The target is a bacterial DUF3467 domain-containing protein: MPGVGDEVPDFYTDQFVMSLSPYGVTCIFYLTSPEPPPPGQPPARKELVRLRMSLEHAKVMAMLMRRQLKEYEHESGATIAIPFALYRDLDLSPDDW

The starting nanobody, numbered sequentially along its chain, is: QVQLVESGGGLVQAGGSLTLSCVASGRTANVQSIGWFRQAPGKEREFVAAIRLRTGATNYADSVKGRFTISRDDAKNTVYLQMNSLKPEETAVYYCAATEFFVLYFYAEDFQYWGQGTQVTVSS

The predicted pose of the binder on its target:
């Protein structure tokens, strides 16, 4: 077994929150529970990791991620579907893509 | 630093209406959302409604949808919660809260700033 200090954490994530200031970007990543929540409560979630980066690094990451996903859609002939309700609830548009 | 002050709580009969106000002050420029949470005795704090300040988009808990309306007055840095057709089980302390995070869902733990709360009591 590798030593404790040699392992790189490996996460699956399905939810995040983020904040931006002149000093950088903070992203906090979560994994949501598949169990139905109690009435009136959101799904339970577990915090996985917090990443902090410079504005410049975050910008490059966003541009490259967007480019790679658009190339995937073009090469595969498929569109990565986003539910309409999510666009509405977050005030996003397909034009933001 | 953001300060939030609620007002408008009180006693109301079931089926009645009440409007809560939340005045925000301080360094509010980075606030992304303001919302209302409530806590009944012996229960966990639950989400009621929120408004995203950049866009005006609103979100409601299923239990209040169609009866409660959140709105804002940007000139006064004030957010309102209009509560209609109130039910006795909606008796709780109502808290105004603000977050600087962009969030997908409204978890209380993602809100950094909280008011002191205002009591709403709905009698039969």
């Amino acid at each position: 077994m590798p030593g404790v200090g040699d392992e790189v954490p490996d996460f699956y994530t399905d939810q995040f929150v983020m904040s931006l200031s002149p000093y950088g970007v903070t992203c906090i990543f979560y994994l949501t529970s598949p169990e139905p929540p109690p009435p009136g409560q959101p799904p339970a979630r577990k915090e996985l990791v917090r990443l902090r980066m410079s504005l410049e690094h975050a910008k490059v990451m966003a541009m490259l991620m967007r480019r790679q996903l658009k190339e995937y859609e073009h090469e595969s002939g498929a569109t990565i579907a986003i539910p309409f309700a999510l666009y509405r609830d977050l005030d996003l548009s397909p034009d933001d893509w | 630093q953001v300060q939030l002050v609620e007002s408008g709580g009180g006693l109301v009969q079931a089926g009645g209406s009440l409007t809560l106000s939340c005045v925000a002050s301080g360094r509010t420029a980075n606030v992304q959302s303001i919302g209302w949470f409530r806590q009944a005795p012996g229960k966990e704090r639950e989400f009621v409604a929120a408004i995203r300040l950049r866009t005006g988009a609103t979100n409601y808990a299923d239990s209040v949808k169609g009866r409660f309306t959140i709105s804002r007055d940007d000139a006064k840095n004030t957010v309102y919660l209009q509560m209609n057709s109130l039910k006795p089980e909606e008796t709780a302390v109502y808290y105004c809260a603000a977050t600087e995070f962009f969030v997908l869902y409204f978890y209380a733990e993602d809100f950094q700033y909280w008011g002191q709360g205002t009591q709403v009591t709905v009698s039969s």

All structures and binding outcomes here are computed predictions, and none has been measured.

In the variant with V to D at position 103, the predicted bond with the target is weaker than in the incumbent, the starting design. This CDR3 valine rests against the target's V17, and with aspartate the complex cannot be modelled reliably. A charge probably suits that nonpolar neighbor poorly.

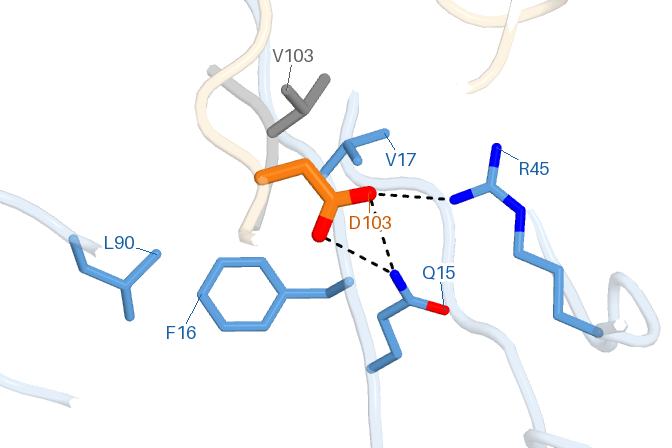
V to D at position 103 near the target's V17, with the old side chain gray, the new one orange and target residues blue. Throughout, dashed lines are the polar contacts of just the one model drawn; the discussion ignores those that don't recur across predictions.

Our model suggests that E to Y at position 109, in CDR3, leaves recognition about the same. Tyrosine gives up a salt bridge to the target's R45, but lies against R45 and P42 and hydrogen bonds to the P43 backbone, a bond the binder's Y107 loses. Gains and losses may cancel, and the incumbent stays.

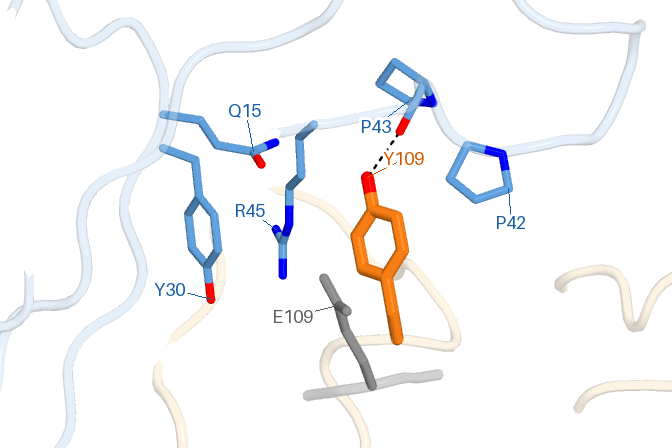
E to Y at position 109, with the target's P42, P43 and R45.

For Y to D at position 107, the model expects binding to fall. This CDR3 tyrosine touches the target's Q15, P42, P43 and R45. Aspartate loses Q15 and P43, and forms a salt bridge with R45 while the binder's E109 loses its own. Moving a bridge apparently cannot repay the ring's broad contact.

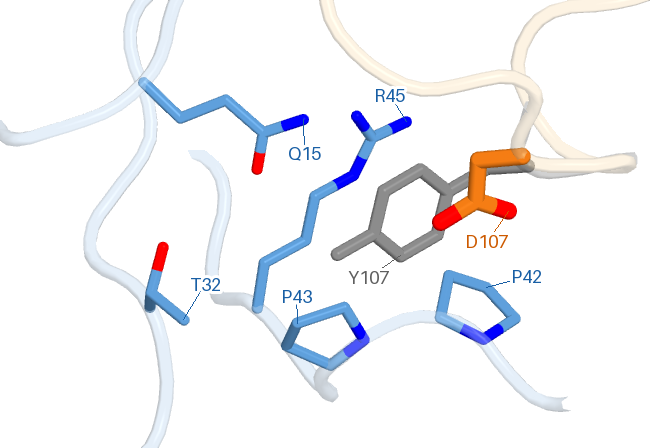
Y to D at position 107, with the target's Q15, P42, P43 and R45.

The binder bearing D to S at position 110 is predicted to stick far worse than the incumbent. This CDR3 aspartate hydrogen bonds to the target's Y30 and pairs with R45. Serine is shorter and uncharged, and the model finds no dependable arrangement, suggesting that the acid anchors the loop.

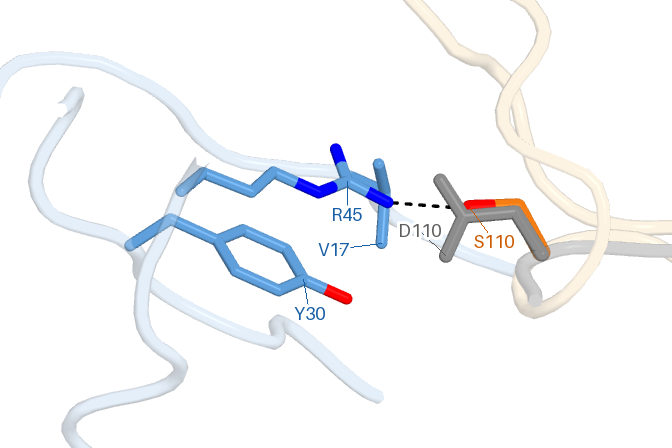
D to S at position 110, with the target's Y30 and R45.

If V to D at position 103 and E to L at position 109 are introduced together, the predicted verdict is severe impairment. The side chains that met the target's V17 and R45 are both replaced, and the docking becomes uncertain. The drop exceeds that for D103 alone, so leucine may add a cost, though it is never tried separately.

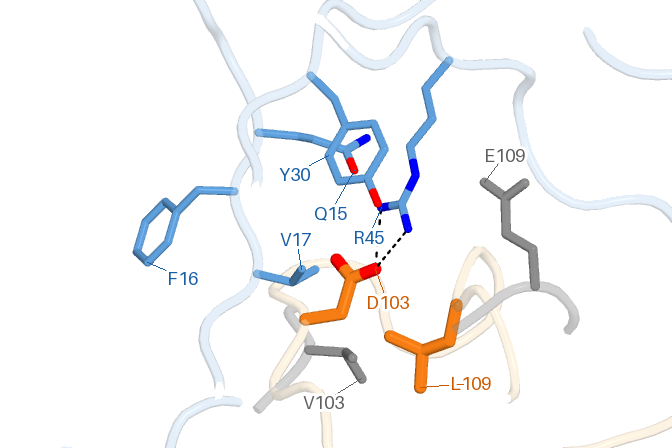
V to D at position 103 and E to L at position 109, with the target's V17 and R45.

F to S at position 101 makes predicted binding stronger, and this variant becomes the incumbent. The CDR3 phenylalanine lies across the target's V17, M18, S19 and I28, whereas serine simply hydrogen bonds to S19. A small polar group may fit this strand better than a bulky ring, despite covering less of it.

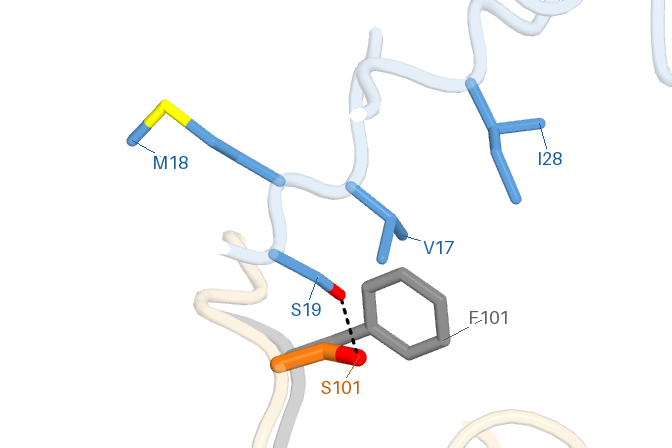
F to S at position 101, with the target's V17, M18, S19 and I28.

With A to T at position 57 and F to W at position 102, the modelled bond is far weaker than the incumbent's. In CDR2, alanine's contact with the target's D91 gives way to glancing contact with R88 and D89. In CDR3, phenylalanine nestles against the target's F16 and M18 and makes a backbone hydrogen bond with M18, while tryptophan only grazes M18 and L90. Either larger residue could be crowding the interface.

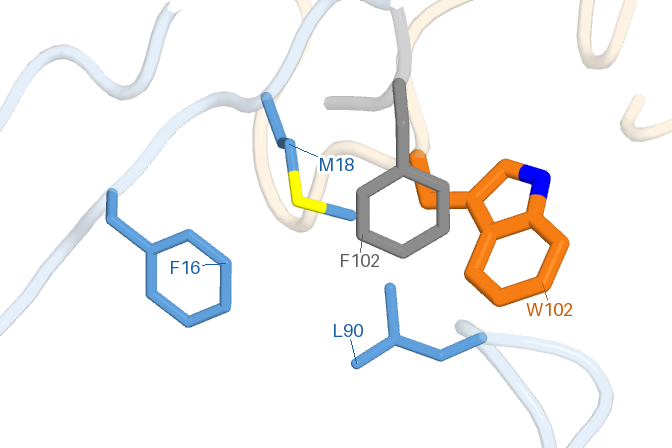
F to W at position 102, with the target's F16, M18 and L90.

Our model suggests that R to K at position 52 with A to S at position 57, both in CDR2, greatly hinders recognition. Lysine keeps arginine's hydrogen bond to the target's D89 backbone and adds contact with D91, which serine scarcely reaches. Farther away, the binder's F102 and L104 both lose the target's F16. That shift may matter, but neither mutation can be singled out.

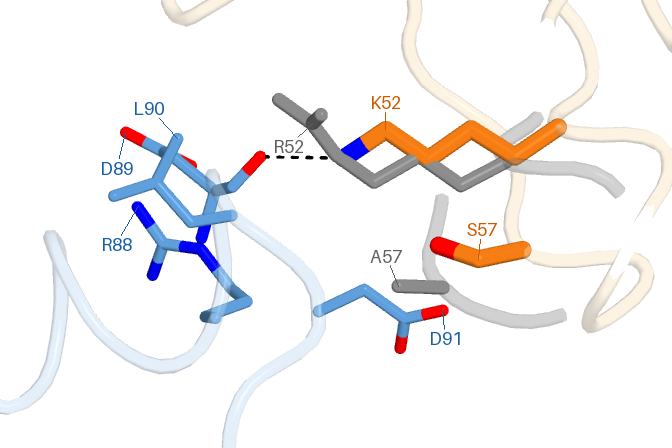
R to K at position 52 and A to S at position 57, with the target's D89 and D91.

For Y to S at position 105, the model expects binding roughly to hold, and the incumbent stays. This CDR3 tyrosine leans on the target's Q15. Serine only brushes it, and the binder's Y107 loses its hydrogen bond to Q15, so these contacts seem to contribute little.

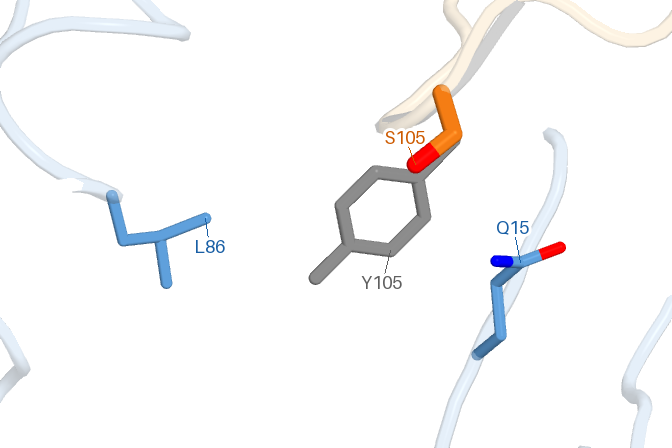
Y to S at position 105, with the target's Q15 and L86.

The binder bearing T to R at position 55 and A to G at position 57 is predicted to stick better, and becomes the incumbent. Both old CDR2 residues merely rest against the target's D91. Now both hydrogen bond to it through their backbones, and arginine also reaches the target's D96 for a salt bridge. A long positive side chain complements this acidic patch, and glycine may let the loop approach more closely.

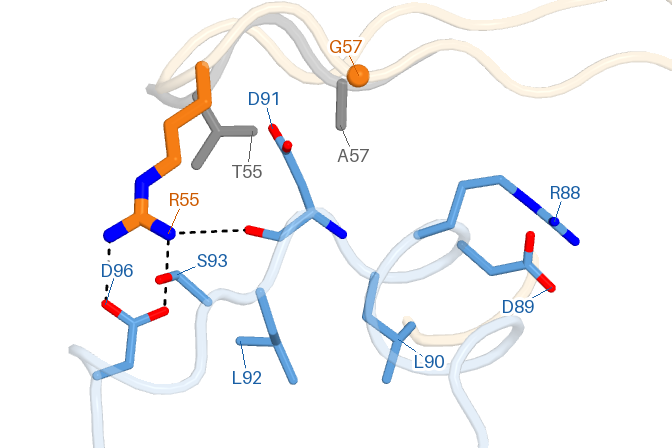
T to R at position 55 and A to G at position 57, with the target's D91 and D96.

If R to T at position 55 is introduced, the predicted verdict is impairment. Threonine still touches and hydrogen bonds to the target's D91, but the D96 salt bridge disappears, as does the bond from the binder's G57 to D91. Because glycine stays, this reversal shows that arginine contributes, and it is retained.

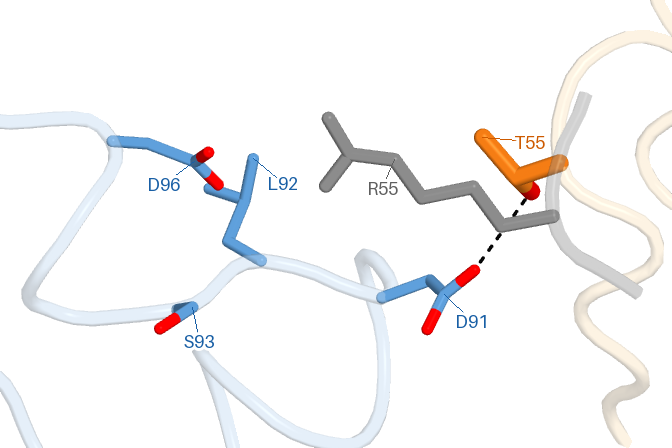
R to T at position 55, with the target's D91 and D96.

D to Y at position 110 makes predicted binding much weaker. The aspartate that pairs with the target's R45 is gone, and no trustworthy complex emerges. Small serine and large tyrosine both fare badly here, which points to the missing charge more than to size.

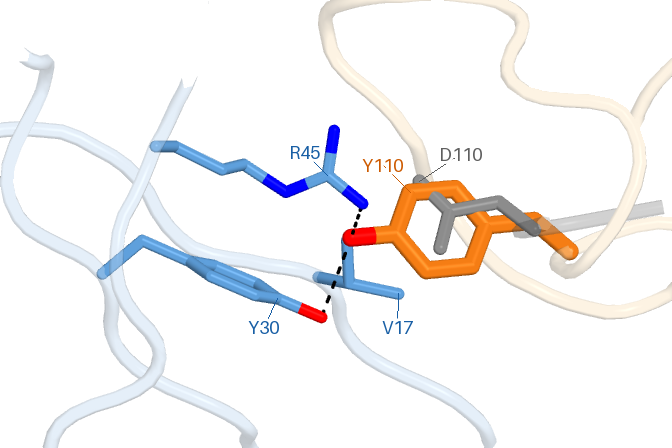
D to Y at position 110, with the target's Y30 and R45.

In the variant with L to I at position 104, the modelled bond is about as strong as in the incumbent, which stays. Both versions of this CDR3 residue sit against the target's Q15, F16 and L90, so the patch seems indifferent to where the side chain branches.

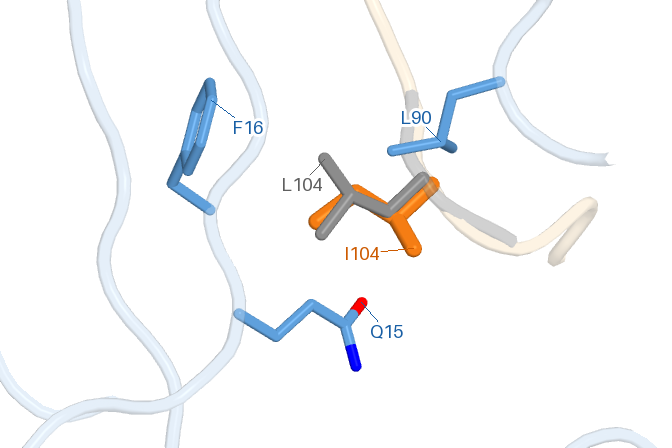
L to I at position 104, with the target's Q15, F16 and L90.

Our model suggests that F to M at position 102 with Y to F at position 107 hinders recognition. Methionine preserves the contact and backbone bond with the target's M18 but loses F16. Phenylalanine, lacking tyrosine's hydroxyl, stays near the target's P42, P43 and R45 but drops the hydrogen bonds to Q15 and the P43 backbone. Either loss could account for the decline.

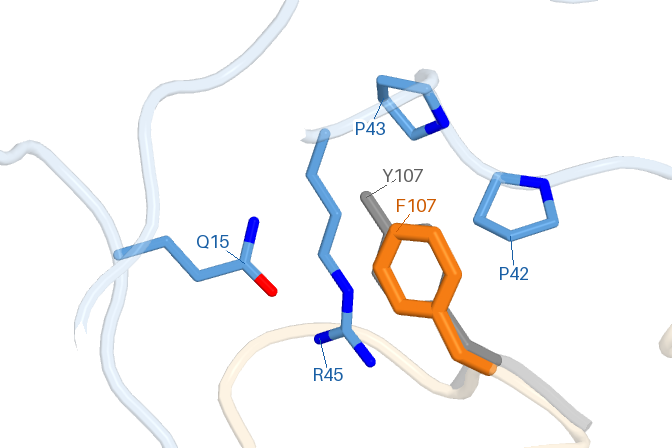
Y to F at position 107, with the target's Q15, P42, P43 and R45.

For L to F at position 104, the model expects binding to rise, making this the incumbent. The ring meets the same target residues, Q15, F16 and L90, and may fill the space more fully than leucine or isoleucine. Elsewhere the binder's F102 gains contact with L90 and its R54 gains a salt bridge to D96, although its R55 loses a hydrogen bond to the D91 backbone.

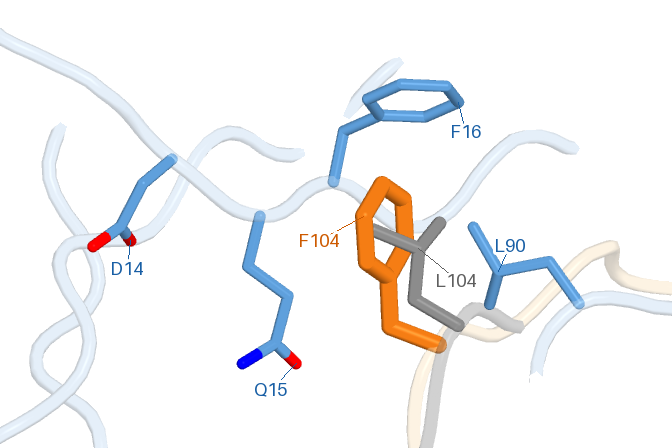
L to F at position 104, with the target's Q15, F16 and L90.

The binder bearing E to K at position 100 is predicted to stick about as well as the incumbent, which stays. Neither residue at this CDR3 position holds a lasting contact with the target, probably explaining why reversing the charge matters so little.

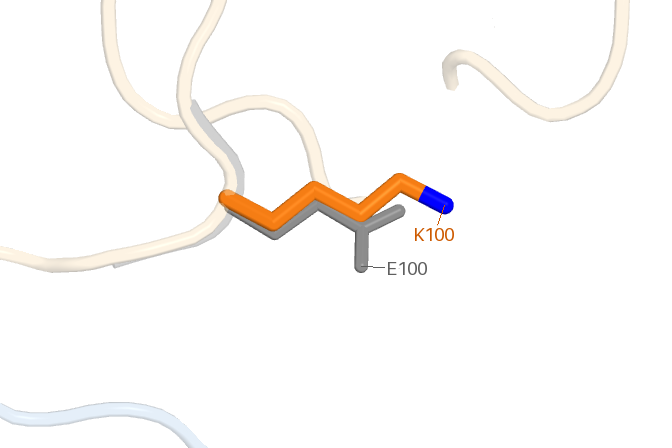
E to K at position 100, with no target residue close enough to be drawn.

The best design overall carries T to R at position 55, A to G at position 57, F to S at position 101 and L to F at position 104. It is predicted to bind far better than the start, with a confidently modelled interface: QVQLVESGGGLVQAGGSLTLSCVASGRTANVQSIGWFRQAPGKEREFVAAIRLRRGGTNYADSVKGRFTISRDDAKNTVYLQMNSLKPEETAVYYCAATESFVFYFYAEDFQYWGQGTQVTVSS

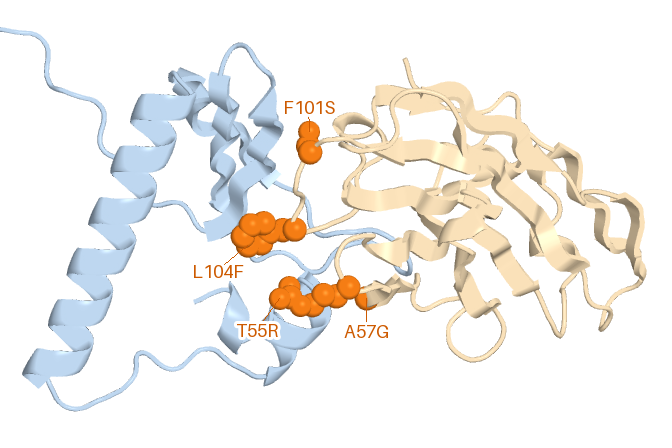
The whole final complex, with the target pale blue, the binder pale orange and side chains that differ from the start as orange spheres.

The predictions favor a binder whose CDR3 follows the target's strand from Q15 to S19, with small polar S101 beside S19, nonpolar V103 against V17, and phenylalanines at 102 and 104 against F16 and L90. Around the target's R45 they favor an acid at binder position 110 and a tyrosine at 107, which also reaches Q15 and P43. In CDR2 they favor arginine at 55, facing the target's D91 and D96, in a loop that also carries R52 and G57. Binder positions 100, 105 and 109 each tolerate the single substitution tried.

The predictions argue against removing the acid at 110, putting aspartate at 103 or 107, or returning to threonine at 55. Replacing R52 or F102, or enlarging residue 57, also looks risky, although those mutations appear only in pairs.